# Chromophore Lyase CpcS/CpeS and a 68-Residue Minibinder: A Strand-by-Strand Case Study

The target is the chromophore lyase CpcS/CpeS from Erythrotrichiaceae, possibly one domain of it.

Target sequence: MIPKNQESCIDIDNFFTMNLGNWLTQKTSYNPSSKKHTTSTTKTFIKKIEDHTSILNLLNNNKYENLSTTNKIQAYNITSEKGRREASSVLTYIEQHDSKSDGIIYKIGTNKNNQNTIGEFQLIGNVLKILIKHKRFAIEEKIWFINKNLKLTKSIIKREDHCVLISFVSEIKIE

Starting minibinder sequence: EKEILLKIDGVVVFKKRTPDRITYVILLIEDGEIIHIIIVTFSSDDPPDDFRPISKPPDPDDLEELLR

Predicted complex (target, then binder):
């Protein structure tokens, strides 16, 4: 008898296909120094960008010039909504050397405060690991699906190797 | 109706199945302490086209009753 949630071999494309759709997002942030928690709830909408011209224009406008011409590029629009506030970004990933398990990931803000980040991803089993380093800060994220309707994310923010914030996100598919 | 333990980097997931529901209890553990609890319940029928998540803030009494 095959266990109900037995993992099949998944690659980064399959991971992000499961990520598509509308999600109810609950985020809890924990400060280990103060021992304080904060929690927020938003709606998250994730759609694939199919227009390659739009993807190339976005990357060129943000001067991402280290792309290999042989790498596969996929992009997703991510919109978050809380009350009347709305934020949007584009998540782009690039597979490295024909590998479907590691590469580069870009997050490009689409509003006035273009907050762009670049990180390295590694998909190990069914867990997506993302490492973002900037100056003295590092963000380590782990993302995985419990089932097709429940996604979990744990993020650890370190400053010079000291954990300053832990973020935990649960996302439940809605429709 | 077996409990399944999944442990990744301080996150522990319990699965409890009853005839009509699947309940996930998710614990976030840091420094040996539970700092966050999430309870999510889905229909145990073959998932329909619609969505049926229930997510609520942690409550120790609810957690103990659910895991009983």
């Amino acid at each position: 008898m095959i266990p109900k949630n037995q993992e099949s071999c998944i690659d980064i494309d399959n991971f992000f296909t499961m990520n598509l759709g509308n999600w109810l997002t609950q985020k809890t942030s924990y400060n280990p120094s103060s021992k304080k928690h904060t929690t927020s709830t938003t709606k998250t909408f994730i759609k694939k960008i199919e227009d390659h011209t739009s993807i190339l224009n976005l990357l060129n406008n943000n001067k991402y010039e280290n792309l290999s011409t042989t790498n596969k590029i996929q992009a997703y629009n991510i919109t978050s909504e809380k009350g009347r506030r709305e934020a949007s970004s584009v998540l782009t990933y690039i597979e490295q050397h024909d590998s479907k398990s590691d590469g580069i990931i870009y997050k490009i803000g689409t509003n006035k405060n273009n907050q762009n980040t670049i990180g390295e991803f590694q998909l190990i089993g069914n867990v997506l690991k993302i490492l973002i380093k900037h100056k003295r800060f590092a963000i380590e994220e782990k993302i995985w699906f419990i089932n097709k309707n429940l996604k979990l994310t744990k993020s650890i923010i370190k400053r010079e190797d000291h954990c300053v914030l832990i973020s935990f996100v649960s996302e439940i598919k809605i429709e | 109706e077996k409990e399944i333990l999944l442990k990744i980097d301080g996150v522990v997931v319990f699965k409890k199945r009853t005839p009509d529901r699947i309940t996930y209890v998710i614990l976030l553990i840091e420094d040996g302490e539970i700092i966050h609890i999430i309870i999510v319940t889905f229909s145990s029928d073959d998932p329909p086209d619609d969505f049926r998540p229930i997510s609520k803030p942690p409550d120790p009494d609810d957690l103990e009753e659910l895991l009983r």

Structures and outcomes alike are computed, not measured: each effect comes from comparing how a structure prediction model rates the interfaces of two designs.

## Strand four, around position 42

The first variant carries one mutation, phenylalanine 42 to leucine, in the binder's fourth strand. The model settles on no clear placement for the starting design, so the partners of Phe42 are unknown. With leucine in place, the target is predicted to be engaged worse than by the baseline, which stays as it was. The variant has no dependable placement either. Leucine is smaller and not aromatic, which may matter, but no contact is available to show it.

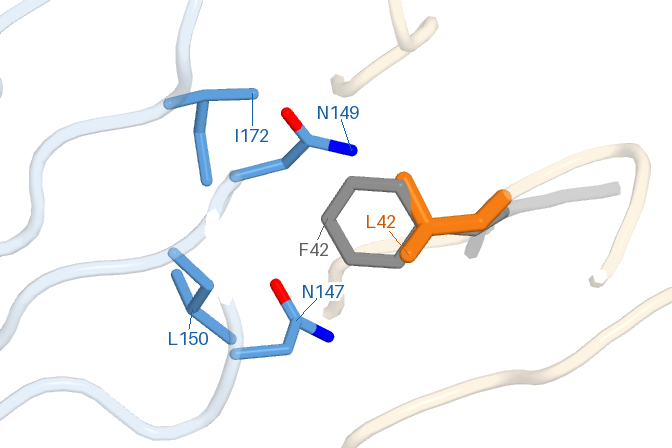
Close-up of phenylalanine 42 to leucine near the target's Asn147, Asn149, Leu150 and Ile172, with the old side chain gray, the new one orange and the target blue. Each close-up shows one of several predicted models, with close polar atoms joined by dashes; only those that persist from model to model count as bonds in the text.

The second variant combines leucine 6 to isoleucine in strand one, tyrosine 24 to valine and glutamate 30 to valine in strand three, and phenylalanine 42 to methionine. The old contacts are again undefined. Annotation for the binder: this combination is predicted to make it bind the target worse, and the baseline is kept. The model still finds no reliable pose. Two aromatic rings and a negative charge disappear together, so the mutations cannot be told apart.

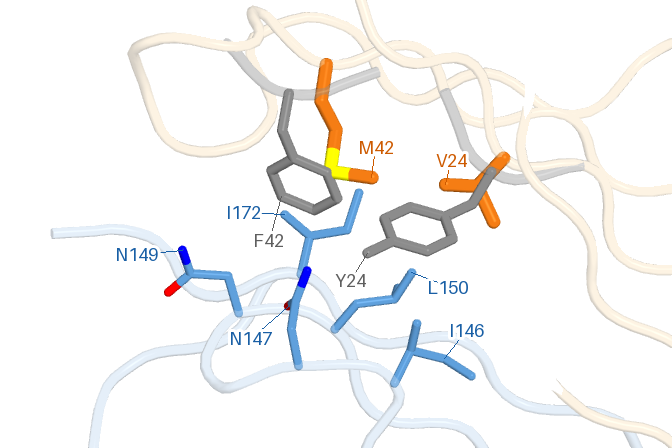
Close-up of phenylalanine 42 to methionine and tyrosine 24 to valine near the target's Ile146, Asn147, Asn149, Leu150 and Ile172.

The third variant pairs valine 11 to tyrosine, in strand two, with phenylalanine 42 to arginine. Neither original residue has a known partner. When the pair is introduced into the baseline, predicted binding declines, and the baseline remains. With the variant's placement also uncertain, the contacts explain nothing. One plausible cost is the exchange of a nonpolar ring for a charged chain at position 42.

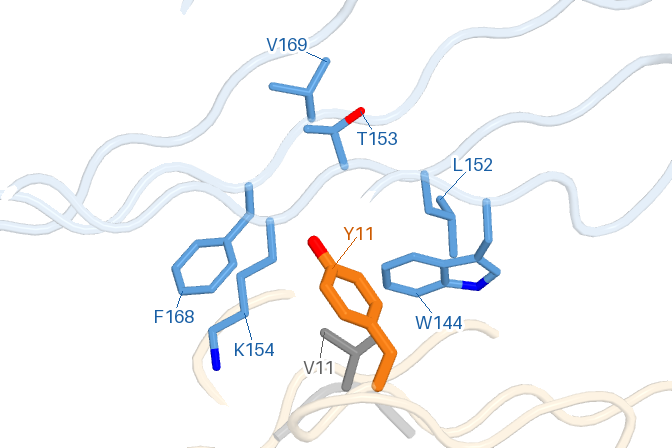
Close-up of valine 11 to tyrosine near the target's Trp144, Leu152, Thr153, Lys154, Phe168 and Val169.

## Strand three, positions 24 and 26

Here tyrosine 24 becomes histidine and isoleucine 26 becomes phenylalanine, both in the binder's third strand, and both old residues lack a defined partner. With the two mutations in place, the target is expected to be engaged worse than by the baseline, which is not replaced. No trustworthy pose emerges. Histidine is more polar than tyrosine and phenylalanine is bulkier than isoleucine; either change could be at fault.

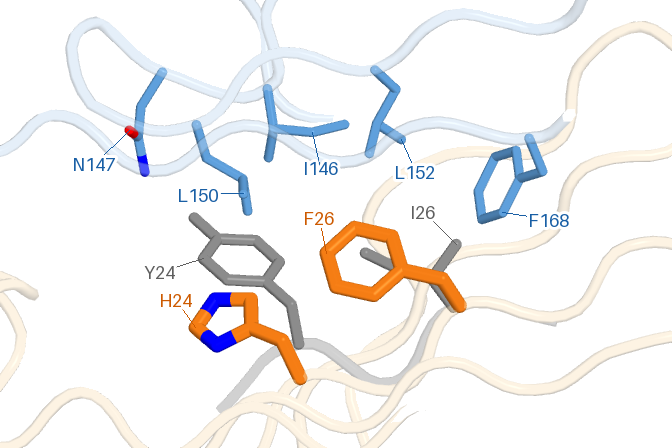
Close-up of isoleucine 26 to phenylalanine and tyrosine 24 to histidine near the target's Ile146, Asn147, Leu150, Leu152 and Phe168.

## The loops at 46 and 56

Two loop residues change to glycine: aspartate 46 and lysine 56. What they touched beforehand cannot be said. Annotation for the binder: the pair is predicted to make it bind the target far better, and this variant becomes the baseline. The model now places the binder clearly. The backbone of Gly46 hydrogen-bonds to the target's Asn149, and that of Gly56 to His37. Glycine's lack of a side chain may let the loops come close enough, though the two mutations are not separated.

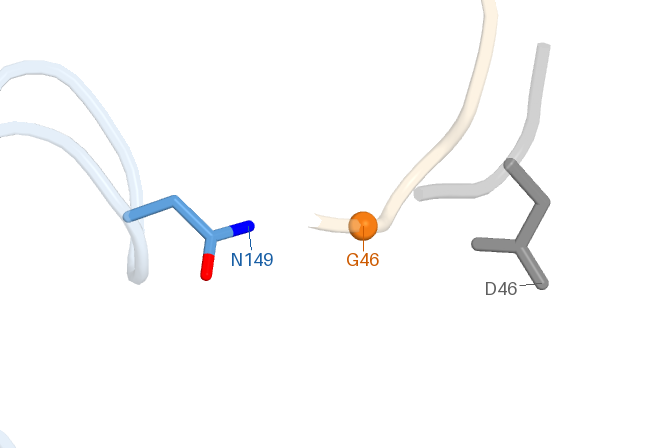
Close-up of aspartate 46 to glycine beside the target's Asn149, with the old binder laid onto the new pose.

## Strand one and its neighboring loop

The next variant makes isoleucine 8 to valine, serine 43 to aspartate, proline 53 to histidine and serine 55 to alanine. In the baseline, Ile8 packs against the target's Trp144, Pro53 against Gln26, and Ser55 lightly grazes His37 and Thr39; Ser43 has no steady partner. When the four are introduced, predicted binding drops sharply, and the baseline holds its place. Yet Val8 still meets Trp144 and adds Val127, His53 hydrogen-bonds to Gln26, and Ala55 packs on His37. The binder's His36 loses its hydrogen bond to Gln26, but such modest changes do not account for so large a decline.

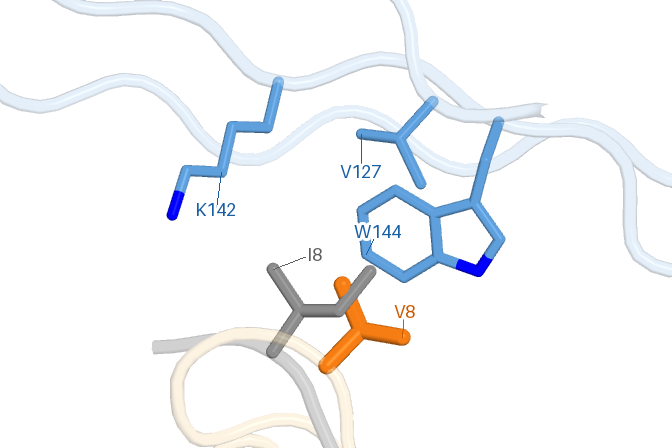
Close-up of isoleucine 8 to valine near the target's Val127, Lys142 and Trp144.

Another variant changes isoleucine 8 to aspartate, aspartate 9 to glutamine, phenylalanine 42 to tyrosine and glycine 46 to histidine. Ile8 rests on Trp144. Asp9, in a loop, forms a salt bridge with Lys142 and a backbone hydrogen bond to Lys154. Phe42 packs against Asn147, Asn149 and Leu150, while the Gly46 backbone bonds to Asn149. With all four in place, the target is predicted to be engaged far worse than by the baseline, which continues. The clear placement is lost. Putting a charge where Ile8 meets Trp144 and removing one that faces Lys142 are both likely costs, but the mutations were not tested singly.

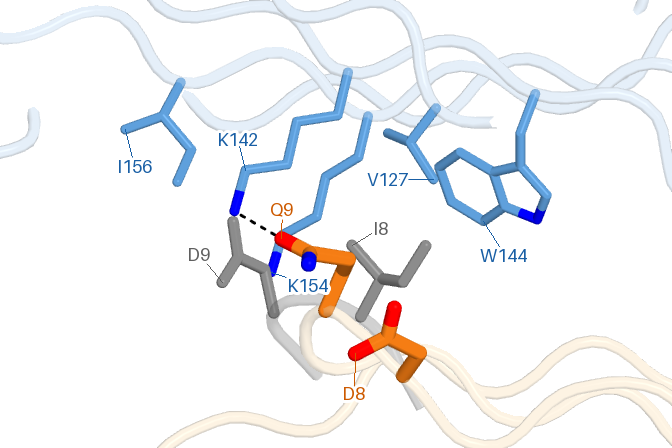
Close-up of aspartate 9 to glutamine and isoleucine 8 to aspartate near the target's Val127, Lys142, Trp144, Lys154 and Ile156.

## Strand three beside the outer strands

Glutamate 30 to arginine is combined with serine 55 to asparagine. Glu30 forms a salt bridge with the target's Lys154 and packs on Ile166; Ser55, in strand five, only skims His37 and Thr39. Annotation for the binder: this pair is predicted to make it bind the target far worse, so the baseline stands. No confident placement survives. An arginine facing Lys154 would set like charges against each other, a probable contributor.

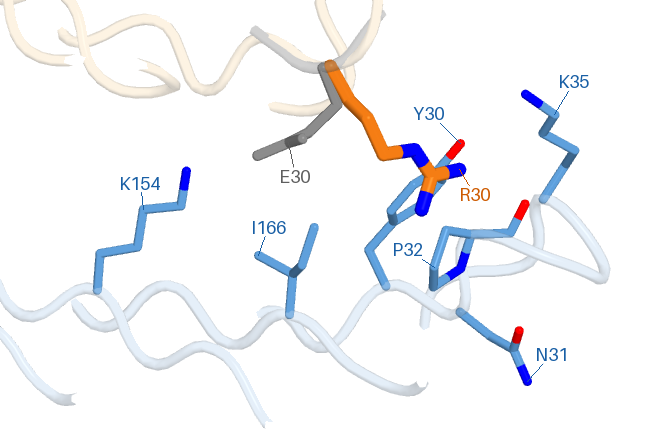
Close-up of glutamate 30 to arginine near the target's Tyr30, Asn31, Pro32, Lys35, Lys154 and Ile166, with the variant laid onto the earlier design's pose.

The following variant holds tyrosine 24 to isoleucine, isoleucine 38 to valine, phenylalanine 51 to glutamine and proline 53 to lysine. Tyr24 packs on Ile146 and Leu150, Ile38 on Ser170, and Pro53 on Gln26. Phe51, in strand five, covers Leu24, Gln26, Ser170 and Ile172. When these mutations are introduced into the baseline, predicted binding falls steeply, and they are not carried forward. The pose becomes unreliable. Losing both aromatic rings from this largely nonpolar surface may be part of the cause.

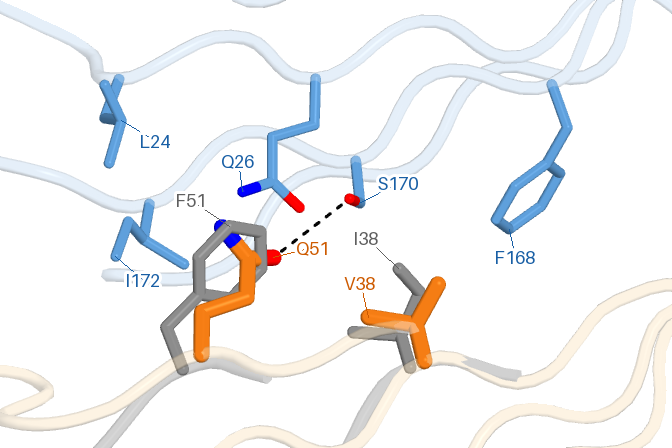
Close-up of phenylalanine 51 to glutamine and isoleucine 38 to valine near the target's Leu24, Gln26, Phe168, Ser170 and Ile172.

Next come isoleucine 26 to methionine and proline 48 to leucine. Ile26 packs on the target's Leu152 and Phe168, and Pro48, in a loop, on Ile172. With both in place, the target is predicted to be engaged far worse than by the baseline, which is retained. Met26 touches Leu150 and Leu152 but no longer Phe168, while Leu48 keeps Ile172. The backbone hydrogen bonds from Asp45 and Gly46 to Asn149 also vanish, which suggests that the nearby loop has shifted.

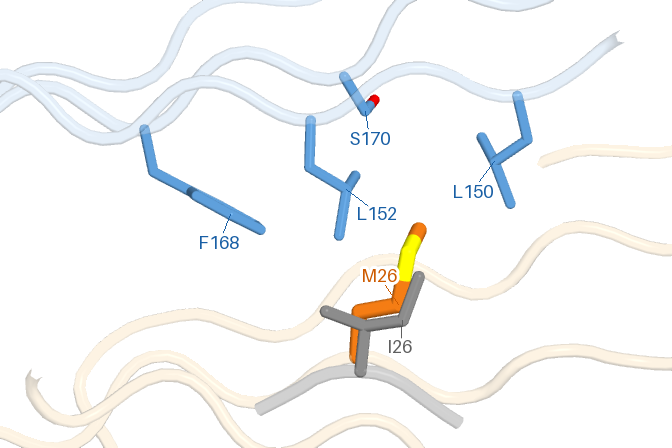
Close-up of isoleucine 26 to methionine near the target's Leu150, Leu152, Phe168 and Ser170.

## Strands one and two, and the turn between them

This variant brings leucine 5 to methionine, aspartate 9 to glutamate, valine 13 to isoleucine and aspartate 31 to tyrosine. Leu5 lightly touches Ile146, Val13 packs on it, Asp9 holds Lys142 and Lys154 as before, and Asp31 has no lasting partner. Annotation for the binder: the set is predicted to make it bind the target far worse, leaving the baseline unchanged. The clear pose is gone. Glutamate keeps the charge of Asp9 but is longer, so it may fit the lysines less well; the other three mutations remain equally open to blame.

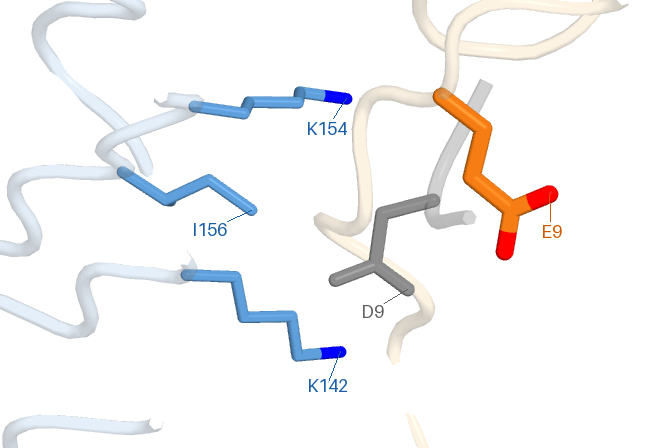
Close-up of aspartate 9 to glutamate near the target's Lys142, Lys154 and Ile156, with the variant laid onto the earlier design's pose.

Two prolines enter next: leucine 6 to proline and serine 55 to proline. Leu6 packs on Trp144, and Ser55 makes its slight contact with His37 and Thr39. When they are introduced, predicted binding declines severely, and the baseline persists. No steady placement remains. Proline has no backbone N–H to give to a strand's hydrogen bonds, so it probably disturbs one or both strands.

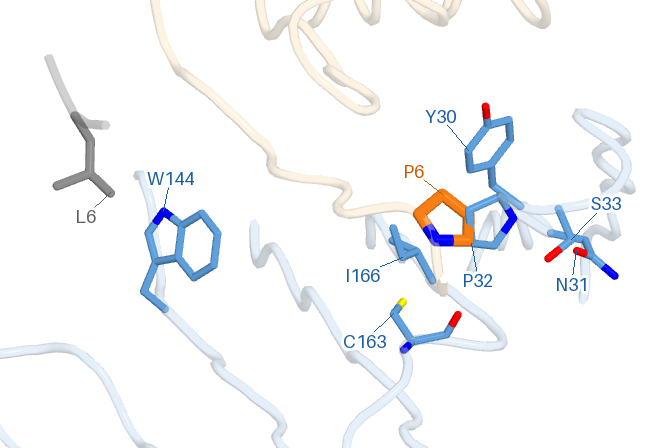
Close-up of leucine 6 to proline near the target's Tyr30, Asn31, Pro32, Ser33, Trp144, Cys163 and Ile166, with the variant laid onto the earlier design's pose.

## Strand five and its partners

A single mutation follows, phenylalanine 51 to tyrosine, where the ring covers Leu24, Gln26, Ser170 and Ile172. With tyrosine in place, the target is predicted to be engaged better than by the baseline, and the variant takes over that role. Tyr51 still packs on Leu24 and Ile172, and its side chain now hydrogen-bonds with Ser170, including its backbone. The added hydroxyl is the likely reason: it supplies a polar partner while the ring stays.

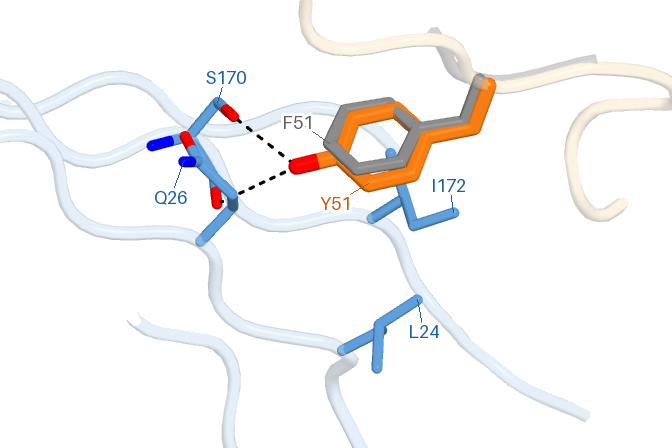
Close-up of phenylalanine 51 to tyrosine near the target's Leu24, Gln26, Ser170 and Ile172.

Four mutations are then made together: threonine 18 to glutamate, isoleucine 34 to valine, isoleucine 38 to valine and proline 53 to histidine. Thr18 and Ile34 have no steady target contact, Ile38 packs on Ser170, and Pro53 on Gln26. Annotation for the binder: the group is predicted to make it bind the target better, and it becomes the new baseline. Val38 keeps Ser170, and His53 adds a hydrogen bond to Gln26, while the binder's Asp31 loses its bonds to Tyr30 and Lys35. The gain at Gln26 may help, but the share of each mutation is unknown.

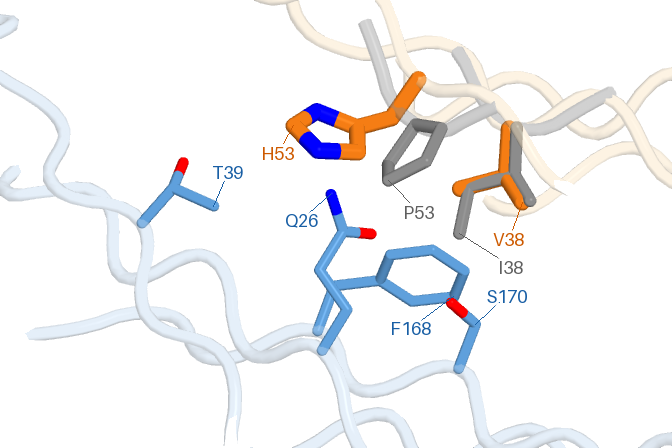
Close-up of isoleucine 38 to valine and proline 53 to histidine near the target's Gln26, Thr39, Phe168 and Ser170.

The last variant changes only tyrosine 51 to leucine. Tyr51 packs on Leu24, Gln26 and Ile172 and hydrogen-bonds with Ser170. When leucine is introduced into the baseline, predicted binding declines greatly, and tyrosine is kept. Leu51 touches only Ile172. Leucine has neither ring nor hydroxyl, which fits the loss of the other contacts.

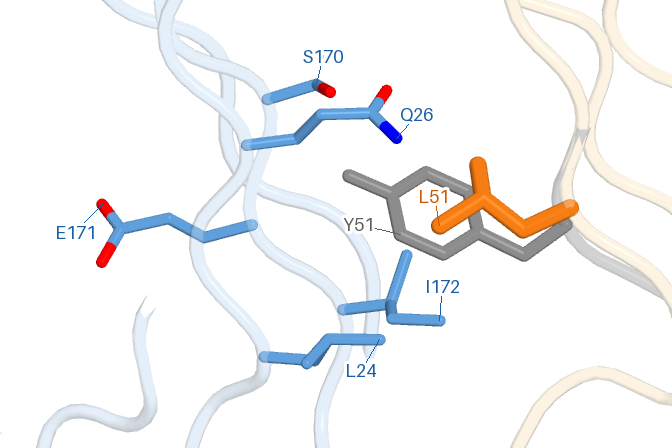
Close-up of tyrosine 51 to leucine near the target's Leu24, Gln26, Ser170, Glu171 and Ile172.

The overall best is therefore the variant with Gly46, Gly56, Tyr51, Glu18, Val34, Val38 and His53, predicted to bind far better than the starting design.

Final minibinder sequence: EKEILLKIDGVVVFKKREPDRITYVILLIEDGEVIHIVIVTFSSDGPPDDYRHISGPPDPDDLEELLR

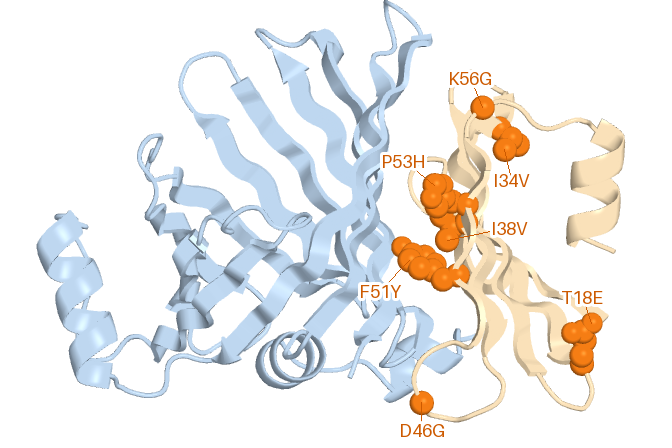
The whole final complex, with the target pale blue, the binder pale orange and the side chains that differ from the start shown as orange spheres.

## What this target wants from a binder

The clearest lesson lies at position 51, where single mutations isolate the effect. The predictions favor tyrosine over both phenylalanine and leucine: a ring for Leu24, Gln26 and Ile172, and a hydroxyl for Ser170.

Around the target's Trp144, Ile146, Leu150, Leu152 and Phe168, they favor the nonpolar residues Leu6, Ile8, Val11, Val13 and Ile26, with Tyr24 and Phe42 as aromatic partners. Every replacement tried at these positions sits in a variant predicted to be worse, but only phenylalanine 42 to leucine was tested alone, and without a clear pose.

The target's Lys142 and Lys154 call for negative charge, supplied by Asp9 and Glu30. Reversing or removing it looks unwise, and even glutamate at position 9 appears only in a losing combination.

In the loops, glycine at 46 and 56 accompanies the largest predicted gain, with backbone hydrogen bonds to Asn149 and His37. Histidine 53 can bond to Gln26, yet it occurs in both a better and a far worse variant, so its value depends on its company or is small. Valine 38 shares that ambiguity. Prolines in strands one and five, and charges set against Trp144, are best avoided.